# Recognizing an Arginine-Rich Face: An Antibody Against a HicA Toxin

How does a protein surface hold on to a patch crowded with arginines? Each arginine carries a positive charge on a long, mobile side chain that can pair with an acid or share hydrogen bonds. Between them lie small polar residues and a few nonpolar surfaces, which ask for close fit more than charge. A binder must satisfy both.

The target here is a HicA family toxin from Chloroflexota, part of a type II toxin-antitoxin system. HicA toxins typically act by cleaving RNA. The sequence used may be one domain of the full protein.

Target: MPANIEIFNMPRRYTPREVERIVRRLGWEFSHQTGSHVIYTKPGFSHVVIPESRSQVRVGTLASVCRQLGVTRFEFDKIALEVL

The site includes R13, R54, R58 and R67, with H37, V49 and P51 on strands and V59, G60, T61, S64 and Q68 in helices. The binder is an antibody Fv, a heavy-chain and a light-chain variable domain, numbered sequentially along each chain.

Starting design: VH: QVQLVQSGAEVKKPGASVKVSCKASGYDFDDYNISWVRQAPGQGIEWMGWIDPEDGKTNYAQKVQGRVTMTTDRSTSTAYMDLRSLRSDDTAVYYCARVIDDDTGGERIYDGMDVWGQGTTVTVSS VL: DVVMTQSPLSLPVTLGQPASISCRSSQSLVTKGGDNALNWFQQRPGQSPRRLIYKGSNRDSGVPDRFSGSGSGTDFTLKISRVEAEDVGFYYCMQSLQKPFTFGGGTKVEIK

This is the structural model for those sequences.
């Protein structure tokens, strides 16, 4: 199956660690952690906040992570295929 | 395509219990909390509580605390609301609705109830 | 509990004219992240509620652009730029900042 069709037809769930790997692949670096929230930074870009309170990152939270990264969900899922 | 389909209407006597089901389809059941609300005839909408299907944790409104139990069956993507010790003022249309949450802003926020079930009429009369 | 007060309770409008519904909360609905935890719902006669607006001003998918939400903090407004016959029904605001989630008393929109 083409990777694009696979991403569209089977929305994927991610663990916080998986999200962190994608965020690092995009050039953000670990900054600090406040409670269950891990903060990543990249000069000239918004901070990215990844909550670790759940074993899987929920769809609403992931949508906000994508907005903080400046990517669409489609782009995020595509990068995941390369990194994970 | 996203749907919440509820069980049929119920007629009960005071003191009985009612269990309403809410079957989800078209999305990942674990991605959303399921809220239950009710609307008495000619009245506004009252939030009763919710359940997180991922871990089974619940939050109940104080008014129904002690009389309500919310559960899920993840294998059938179905949420249940069991209301006990029914009174005539429990007569209402009961709705389930899914709740989006976002946990990136220093506090968890909720984007209200984007998809609702069709409603289940519960009538409590002697 | 956060008290939500809607006005007016009844709103007769002429087809094609604007309508405005006010919602006021007993406390600020602004999250630490700067979002407004305020939602608007439409309930047509005989139907379940449908979400129109979330986060104070974001239109849900499939909601006509004649619906708009504005406001911040404690004061929020739902506007319908040109009322159509299908807009008849009840409108509710709801705060989702803290539990229990609480609704306004509703506004009945009807054609005069």
């Amino acid at each position: 199956m083409p990777a694009n069709i696979e991403i569209f037809n089977m929305p994927r769930r991610y663990t916080p660690r998986e999200v962190e790997r994608i965020v690092r692949r995009l050039g953000w670096e670990f900054s600090h952690q406040t409670g269950s929230h891990v903060i990543y930074t990249k000069p000239g870009f918004s901070h990215v906040v990844i909550p670790e309170s759940r074993s899987q990152v929920r769809v609403g939270t992931l949508a906000s992570v994508c907005r903080q990264l400046g990517v669409t969900r489609f782009e995020f899922d595509k990068i995941a295929l390369e990194v994970l | 395509q996203v749907q919440l389909v509820q069980s049929g209407a119920e007629v009960k006597k005071p003191g009985a219990s009612v269990k309403v089901s809410c079957k989800a389809s078209g999305y990942d059941f674990d991605d959303y909390n399921i809220s239950w609300v009710r609307q008495a005839p000619g009245q506004g909408i009252e939030w009763m509580g919710w359940i997180d299907p991922e871990d089974g944790k619940t939050n109940y409104a104080q008014k129904v605390q002690g009389r309500v139990t919310m559960t899920t069956d993840r294998s059938t993507s179905t949420a249940y609301m069991d209301l006990r010790s029914l009174r005539s003022d429990d007569t209402a249309v009961y709705y389930c609705a899914r709740v989006i949450d976002d946990d990136t802003g220093g506090e968890r926020i909720y984007d209200g109830m984007d998809v609702w079930g069709q409603g289940t009429t519960v009538t409590v009369s002697s | 509990d956060v008290v939500m007060t809607q006005s007016p309770l009844s709103l007769p409008v002429t087809l094609g004219q604007p309508a405005s519904i006010s919602c006021r909360s007993s406390q600020s609905l602004v999250t630490k992240g700067g979002d407004n935890a305020l939602n608007w719902f439409q309930q047509r006669p005989g139907q379940s509620p449908r979400r129109l607006i979330y986060k104070g001003s974001n239109r849900d998918s499939g909601v006509p652009d004649r619906f708009s939400g504005s406001g911040s903090g404690t004061d929020f407004t739902l506007k319908i730029s040109r009322v159509e016959a299908e807009d008849v029904g009840f409108y509710y605001c709801m705060q989702s900042l803290q539990k229990p989630f609480t609704f306004g008393g509703g506004t009945k929109v009807e054609i005069k």

Most of its predicted contacts came from the heavy chain. In CDR-H1, D28 and D31 faced target R13, while Y32 and D31 packed against V59. In CDR-H2, D52 and E54 met R54, and D52 also reached R58. In CDR-H3, D101, D102 and D103 met R58, R67 and H37 respectively, among other contacts.

Every structure and every ranking below was computed, from a model's own assessment of the interface; none was measured in a laboratory. The starting design was the first baseline, and each variant was compared with the baseline of its moment.

## 1. Light-chain N36->S

N36 sits in CDR-L1. In the baseline it made no lasting contact with the target. The change to serine kept a polar side chain but shortened it.

The variant scored about level with the baseline, which was retained. S36 made no lasting target contact either. A small polar exchange away from the interface would be expected to matter little.

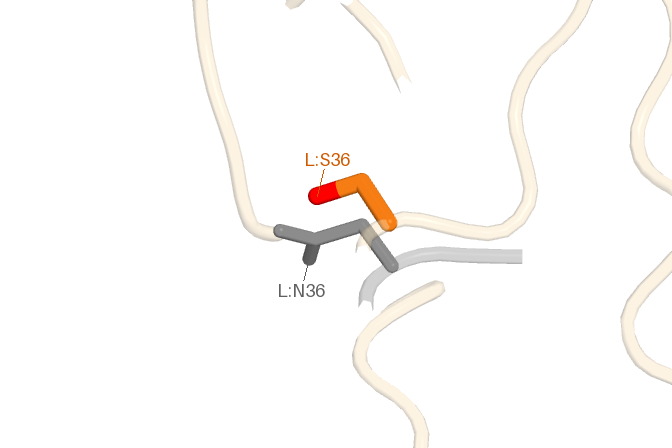
Close-up of light-chain N36->S, with the old side chain in gray and the new one in orange; no target residue, which would be blue, is close enough to be drawn. Only one of the repeated predictions is pictured each time, with dashes for its possible hydrogen bonds; the discussion ignores those that don't recur across predictions.

## 2. Heavy-chain D31->P

D31, in CDR-H1, formed a salt bridge with target R13, packed against R13 and V59, and used its side chain to hydrogen-bond the backbone of V59. Proline has neither a charge nor a polar side chain.

This variant was inferior by the score, and D31 stayed in the baseline. P31 packed on R58 and hydrogen-bonded it through its own backbone, but the contacts with R13 and V59 were gone. Nearby, D30 lost its backbone hydrogen bond to R58 and D102 its salt bridge with R67, although E54 gained a salt bridge with R58. The likely reason is the loss of a negative charge beside R13.

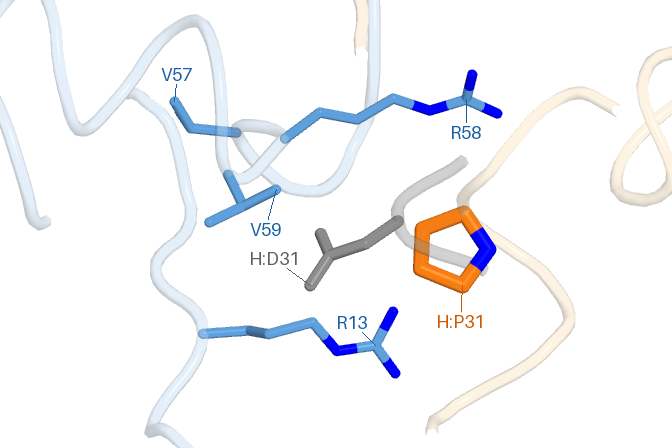
Close-up of heavy-chain D31->P with target residues R13, V57, R58 and V59.

## 3. Heavy-chain D103->Y

D103, in CDR-H3, hydrogen-bonded H37 through both backbone and side chain, hydrogen-bonded T61 through its backbone, and packed on P51. Tyrosine brought a large aromatic ring in place of a compact acid.

The change was predicted to impair binding severely, so the baseline did not move. The model could not place Y103 reliably, and its new contacts cannot be described. The ring was probably too large for a spot that had held a small acid.

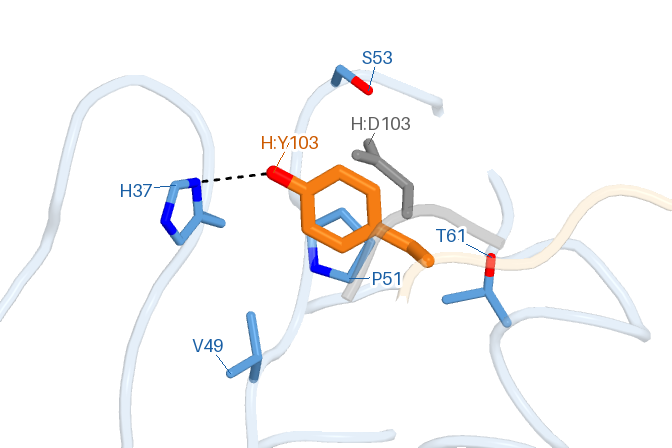
Close-up of heavy-chain D103->Y with target residues H37, V49, P51, S53 and T61.

## 4. Heavy-chain T104->F

T104, next along CDR-H3, packed its small side chain against V49 and S64. Phenylalanine offered a much larger, wholly nonpolar surface.

By the score, the variant was inferior, and T104 was kept. F104 packed on S64 and Q68 instead, losing V49. D102 gained packing on G60, but D101 lost its backbone-to-backbone hydrogen bond with T61 and D103 its backbone hydrogen bond to H37. The bulk of the ring plausibly disturbed the neighboring loop contacts.

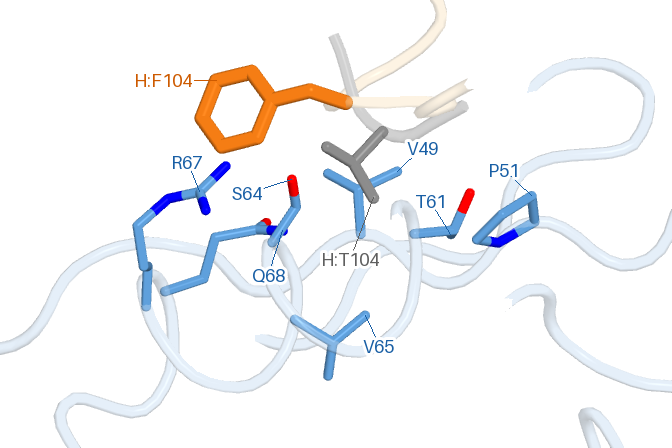
Close-up of heavy-chain T104->F with target residues V49, P51, T61, S64, V65, R67 and Q68.

## 5. Heavy-chain T104->Y

The same threonine, with the same contacts to V49 and S64, was next replaced by tyrosine, an aromatic residue that also carries a hydroxyl group.

Binding was again predicted to be impaired, and the baseline remained as it was. Y104, like F104, packed on S64 and Q68. D101 gained a salt bridge with R54 and D102 packed on G60, but D101 lost its bond to T61, D102 its salt bridge with R67, and D103 its backbone bond to H37. Adding a polar group did not rescue the large ring, which again points to size as the likely problem.

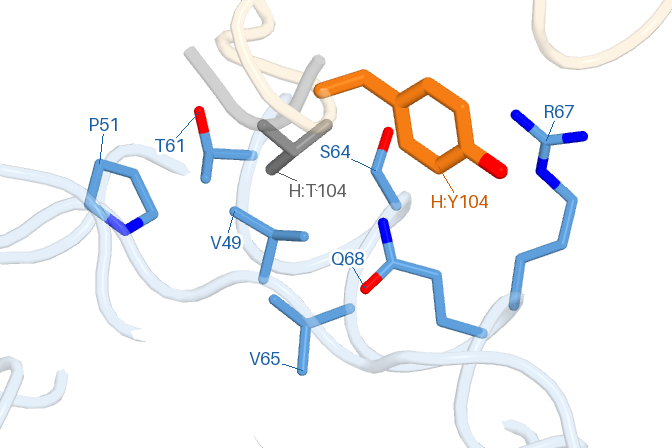
Close-up of heavy-chain T104->Y with target residues V49, P51, T61, S64, V65, R67 and Q68.

## 6. Heavy-chain D52->I

D52, in CDR-H2, formed salt bridges with both R54 and R58. Isoleucine replaced its charge with a branched, nonpolar side chain.

The variant was far inferior by the score, leaving D52 in place. No trustworthy position was predicted for I52. An uncharged, greasy side chain cannot pair with two arginines, and this is the probable cause of the large loss.

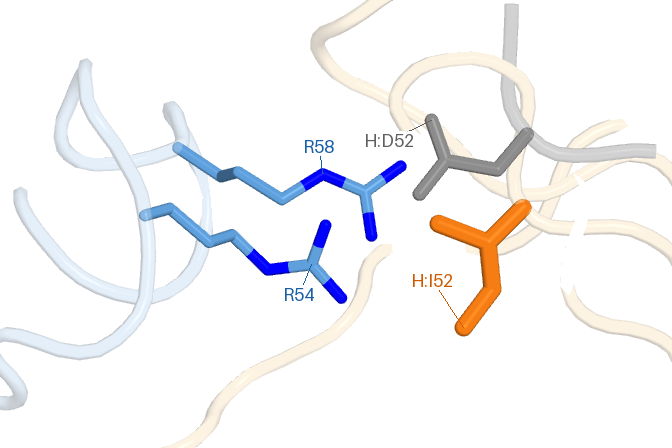
Close-up of heavy-chain D52->I with target residues R54 and R58.

## 7. Light-chain K55->W

K55, in CDR-L2, lay near target R67, where two positive charges would be expected to repel. Tryptophan removed that charge and added a broad aromatic surface.

Even so, the variant was inferior, and the baseline kept its lysine. W55 found no lasting contact on the target. On the heavy chain, D101 gained a salt bridge with R54, D102 packed on G60 and T104 on T61, while D101 lost its backbone bond with T61. These contacts do not clearly explain the result; relieving a repulsion was not enough by itself.

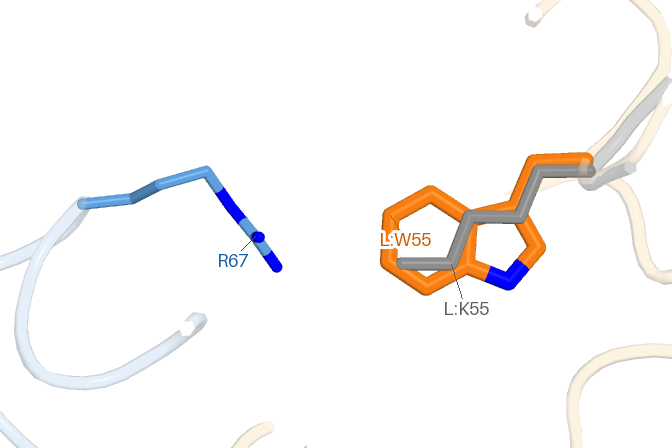
Close-up of light-chain K55->W with target residue R67.

## 8. Heavy-chain D28->G

D28, in CDR-H1, made a salt bridge with R13. Glycine removed the side chain altogether.

The change was predicted to impair binding, and D28 was retained. G28 had no lasting target contact, and D31 lost its side-chain hydrogen bond to the backbone of V59. The simplest inference is that R13 missed one of its acidic partners.

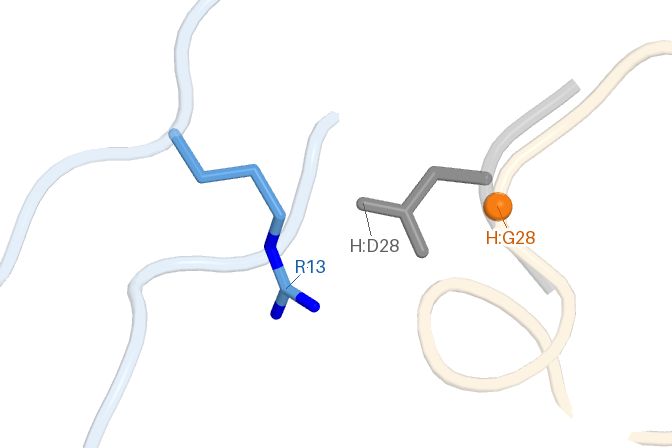
Close-up of heavy-chain D28->G with target residue R13.

## 9. Heavy-chain T104->D

Position 104 was revisited with aspartate, close to threonine in size but negatively charged. The threonine it replaced packed on V49 and S64.

This variant ranked far below the baseline, which still carried T104. D104 made only slight contact with S64, R67 and Q68. D102 packed on G60 but lost its salt bridge with R67, and D103 lost its backbone bond to H37. K55 of the light chain no longer sat near R67. A charge placed here, without a firm partner, was probably a poor exchange for threonine's packing.

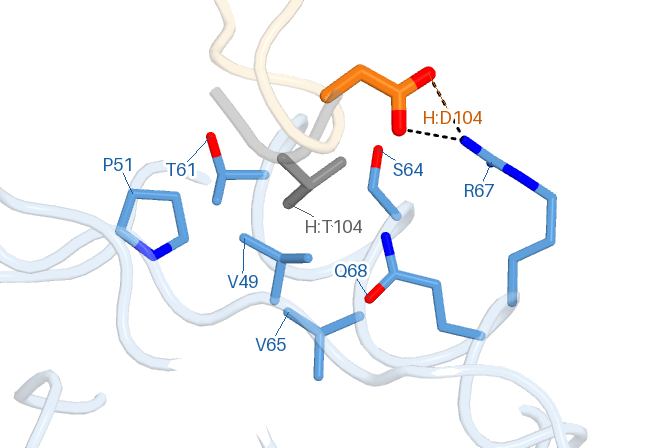
Close-up of heavy-chain T104->D with target residues V49, P51, T61, S64, V65, R67 and Q68.

## 10. Heavy-chain E54->S

E54, in CDR-H2, formed a salt bridge with R54 and a hydrogen bond with S55. Serine is shorter and uncharged.

Binding was predicted to be impaired, and E54 stayed. S54 only grazed R54 and R58. D101 gained a salt bridge with R54 and D102 packed on G60, but D31 lost both its packing on R13 and its hydrogen bond to the backbone of V59. Serine's lack of charge and shorter reach probably account for the loss.

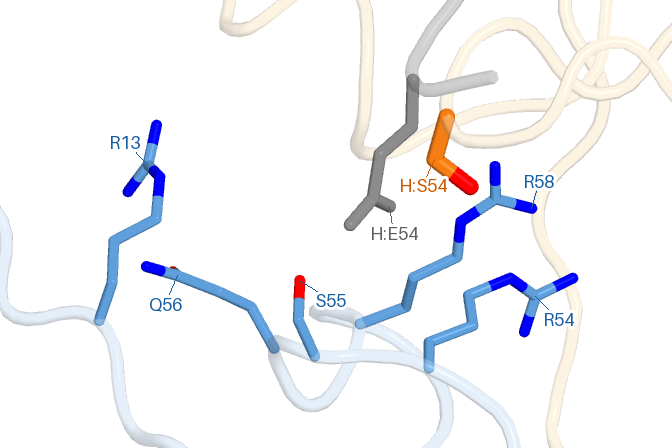
Close-up of heavy-chain E54->S with target residues R13, R54, S55, Q56 and R58.

## 11. Heavy-chain D30->E

D30, in CDR-H1, hydrogen-bonded R58 through its backbone. Glutamate kept the negative charge and lengthened the side chain.

The variant was inferior by the score, and the baseline held. Yet E30 preserved the backbone bond to R58 and added a salt bridge with R13, while D102 gained packing on G60. Nothing in these contacts accounts for the poorer ranking: an extra salt bridge did not guarantee a better prediction.

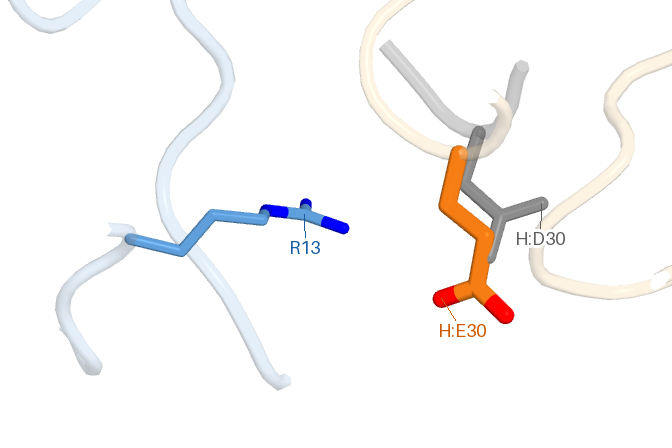
Close-up of heavy-chain D30->E with target residue R13.

## 12. Heavy-chain D30->Q

Glutamine was then tried at the same position, longer than aspartate and uncharged. The bond at stake was again the one from the backbone of residue 30 to R58.

This change, too, was predicted to impair binding, so D30 remained. Q30 kept the backbone bond. D101 gained a salt bridge with R54 and D102 packed on G60, while D31 lost packing on R13. Charged or neutral, a longer side chain ranked lower here, so length may be the common fault, though the contacts do not prove it.

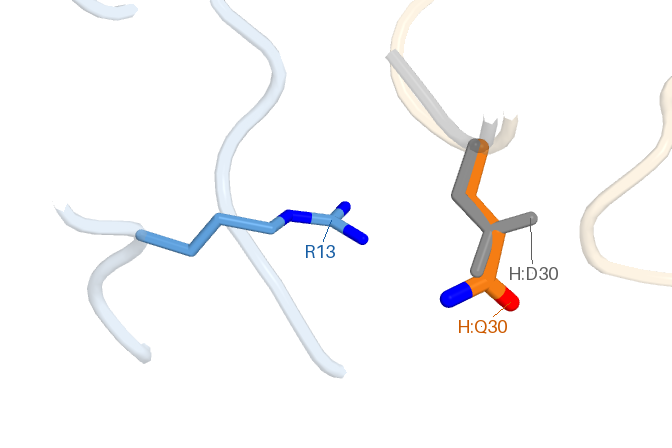
Close-up of heavy-chain D30->Q with target residue R13.

## 13. Heavy-chain G106->I

G106 lies in CDR-H3 and made no lasting contact with the target. Isoleucine gave this bare position a bulky, nonpolar side chain.

The variant was superior by the score and became the new baseline. I106 did not settle against the target either, so direct contact does not explain the gain. Isoleucine is less flexible in its backbone than glycine, and a steadier loop is a possible reason.

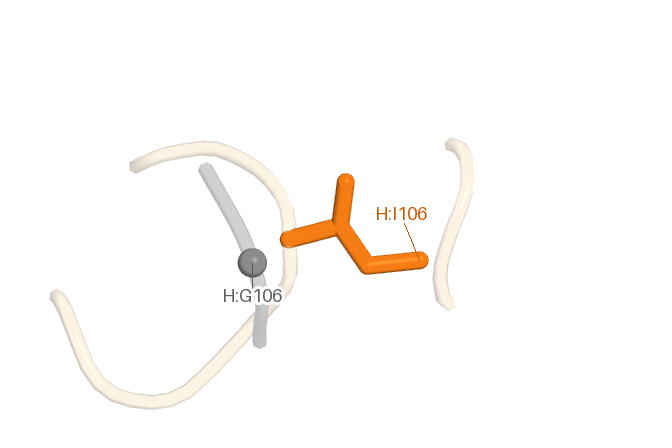
Close-up of heavy-chain G106->I; no target residue is close enough to be drawn.

## 14. Heavy-chain T104->A

In the baseline now carrying I106, T104 packed against P51, T61 and S64. Alanine trimmed it to a single methyl group.

Binding was predicted to improve, and A104 joined I106 in the baseline. A104 hydrogen-bonded Q68 through its backbone. Elsewhere, E54 lost packing on R54 and D103 a hydrogen bond to S53. A smaller side chain probably suited this tight part of the interface, in keeping with the poorer rankings of the large rings and of the charged aspartate.

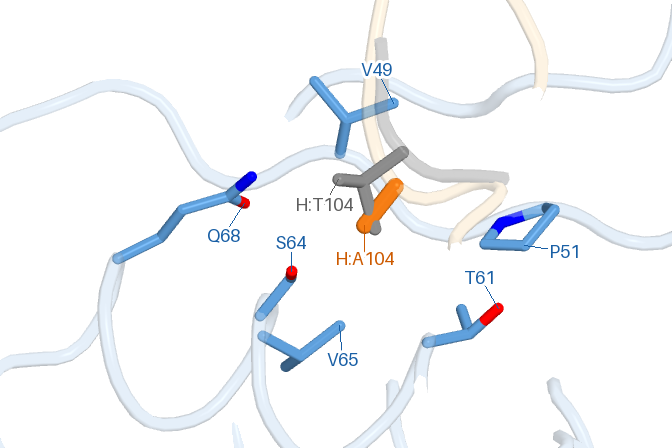
Close-up of heavy-chain T104->A with target residues V49, P51, T61, S64, V65 and Q68.

## 15. Heavy-chain D31->P

The proline change in CDR-H1 was repeated on the baseline with A104 and I106. D31 still bridged and packed on R13, packed on V59, and hydrogen-bonded V59's backbone.

The variant was far inferior this time, a larger drop than on the starting design, and D31 was kept. P31 again packed on R58 and bonded it through its backbone. E54 gained a salt bridge with R58, but D28 lost packing on R13 and D30 its backbone bond to R58. Loss of the acid beside R13 remains the likeliest reason.

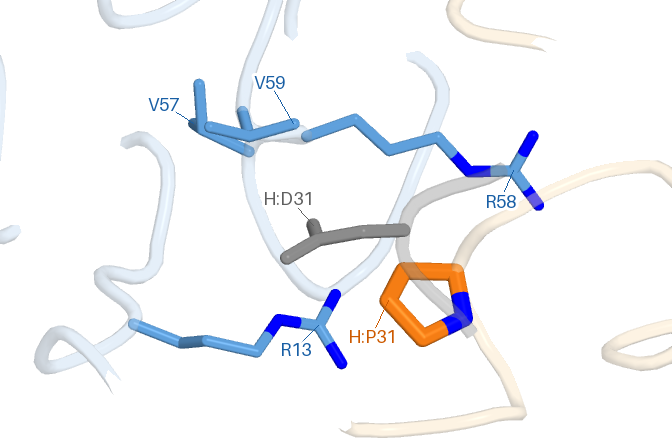
Close-up of heavy-chain D31->P on the later baseline, with target residues R13, V57, R58 and V59.

## 16. Heavy-chain I100->P

I100, near the start of CDR-H3, made only marginal contact with G60. Proline replaced a flexible nonpolar side chain with a ring that restrains the backbone.

The variant was superior by the score, and P100 was carried forward with A104 and I106. P100 itself had no lasting target contact. D103 gained packing on H37 and A104 on S64, while D31 lost packing on R13 and R108 came near the like-charged R58. A more restrained loop may have helped, but this is only an inference.

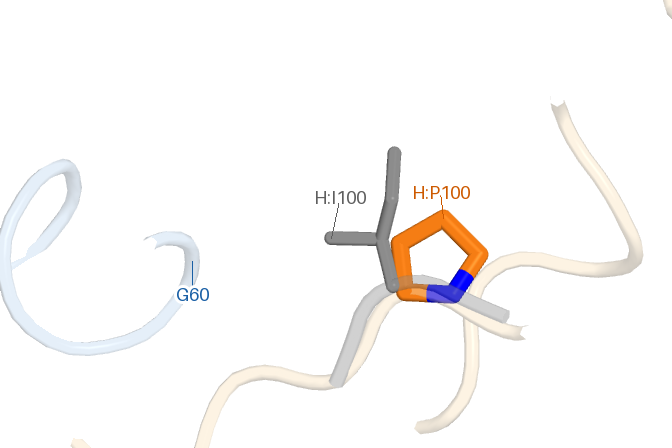
Close-up of heavy-chain I100->P with target residue G60.

## 17. Heavy-chain D101->N

D101, in CDR-H3, formed a salt bridge with R58. Asparagine is nearly the same size and still polar, but neutral.

The change was predicted to impair binding severely, and the baseline kept D101. N101 could not be placed with confidence. Because size barely changed, the lost negative charge is the most plausible cause.

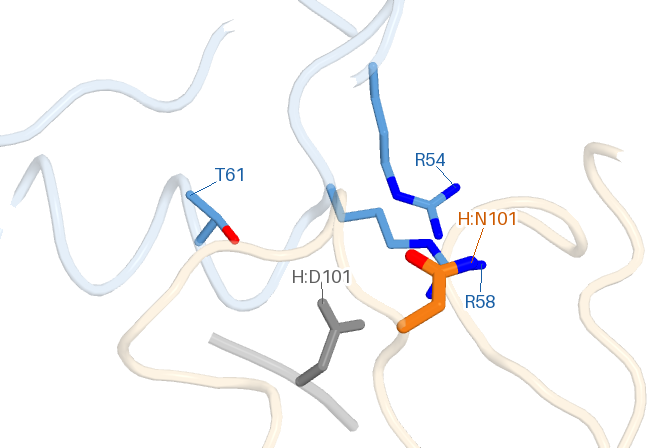
Close-up of heavy-chain D101->N, the variant laid onto the earlier design's pose, with target residues R54, R58 and T61.

## 18. Light-chain N36->S

The CDR-L1 change was tested again, now with P100, A104 and I106 present on the heavy chain. N36 still had no lasting contact with the target.

Once more the variant was on a par with the baseline, and N36 was retained. S36 also stayed clear of the target, consistent with a position that has little direct role.

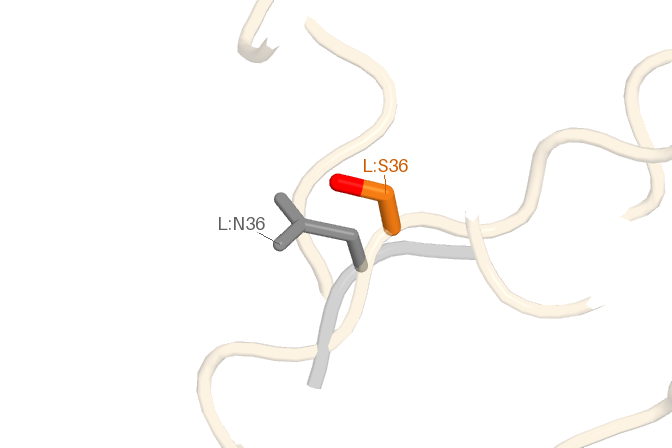
Close-up of light-chain N36->S on the later baseline; no target residue is close enough to be drawn.

## The final design

The best design overall carried heavy-chain I100->P/T104->A/G106->I, and ranked far above the starting design.

Final design: VH: QVQLVQSGAEVKKPGASVKVSCKASGYDFDDYNISWVRQAPGQGIEWMGWIDPEDGKTNYAQKVQGRVTMTTDRSTSTAYMDLRSLRSDDTAVYYCARVPDDDAGIERIYDGMDVWGQGTTVTVSS VL: DVVMTQSPLSLPVTLGQPASISCRSSQSLVTKGGDNALNWFQQRPGQSPRRLIYKGSNRDSGVPDRFSGSGSGTDFTLKISRVEAEDVGFYYCMQSLQKPFTFGGGTKVEIK

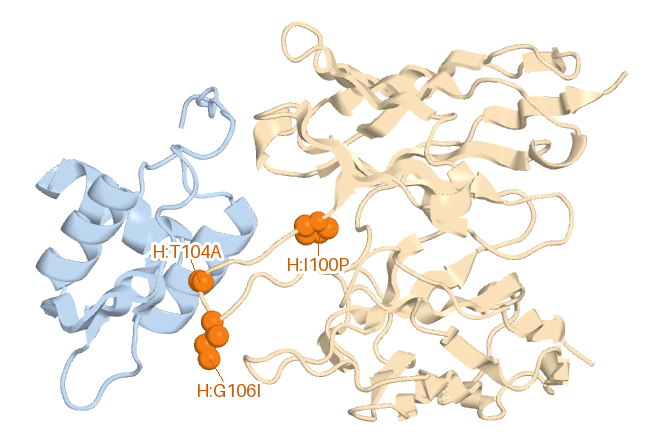
The whole final complex, with the target in pale blue, the binder in pale orange, and the side chains that differ from the start as orange spheres.

## What this target wants from a binder

The predictions favor an acidic heavy-chain surface matched to the target's arginines. D28 and D31 should remain acidic to face R13, D52 to face R54 and R58, E54 to face R54, and D101 to face R58. Replacements that removed these charges all ranked lower, most severely at D52, at D101, and at D31 in the later baseline.

Charge must also be well placed. At position 30, aspartate was preferred to both glutamate and glutamine, even though glutamate gained a salt bridge. At position 104, aspartate did very poorly. D103 favors a compact acid that can meet H37; tyrosine there should be avoided.

Where CDR-H3 passes S64 and Q68, small is better: alanine was favored at 104, and aromatic rings were not. Alanine was tested only with I106 present, so its benefit in the original loop is unknown.

Residues without firm target contacts still deserve attention. I106 and P100 each improved the prediction, perhaps by steadying CDR-H3. On the light chain, position 36 tolerated asparagine or serine, while tryptophan at 55 was unfavorable despite removing a positive charge near R67. Heavy-chain R108 still lies near R54 and R58; that apparent mismatch was never tested, so it remains a question rather than a lesson.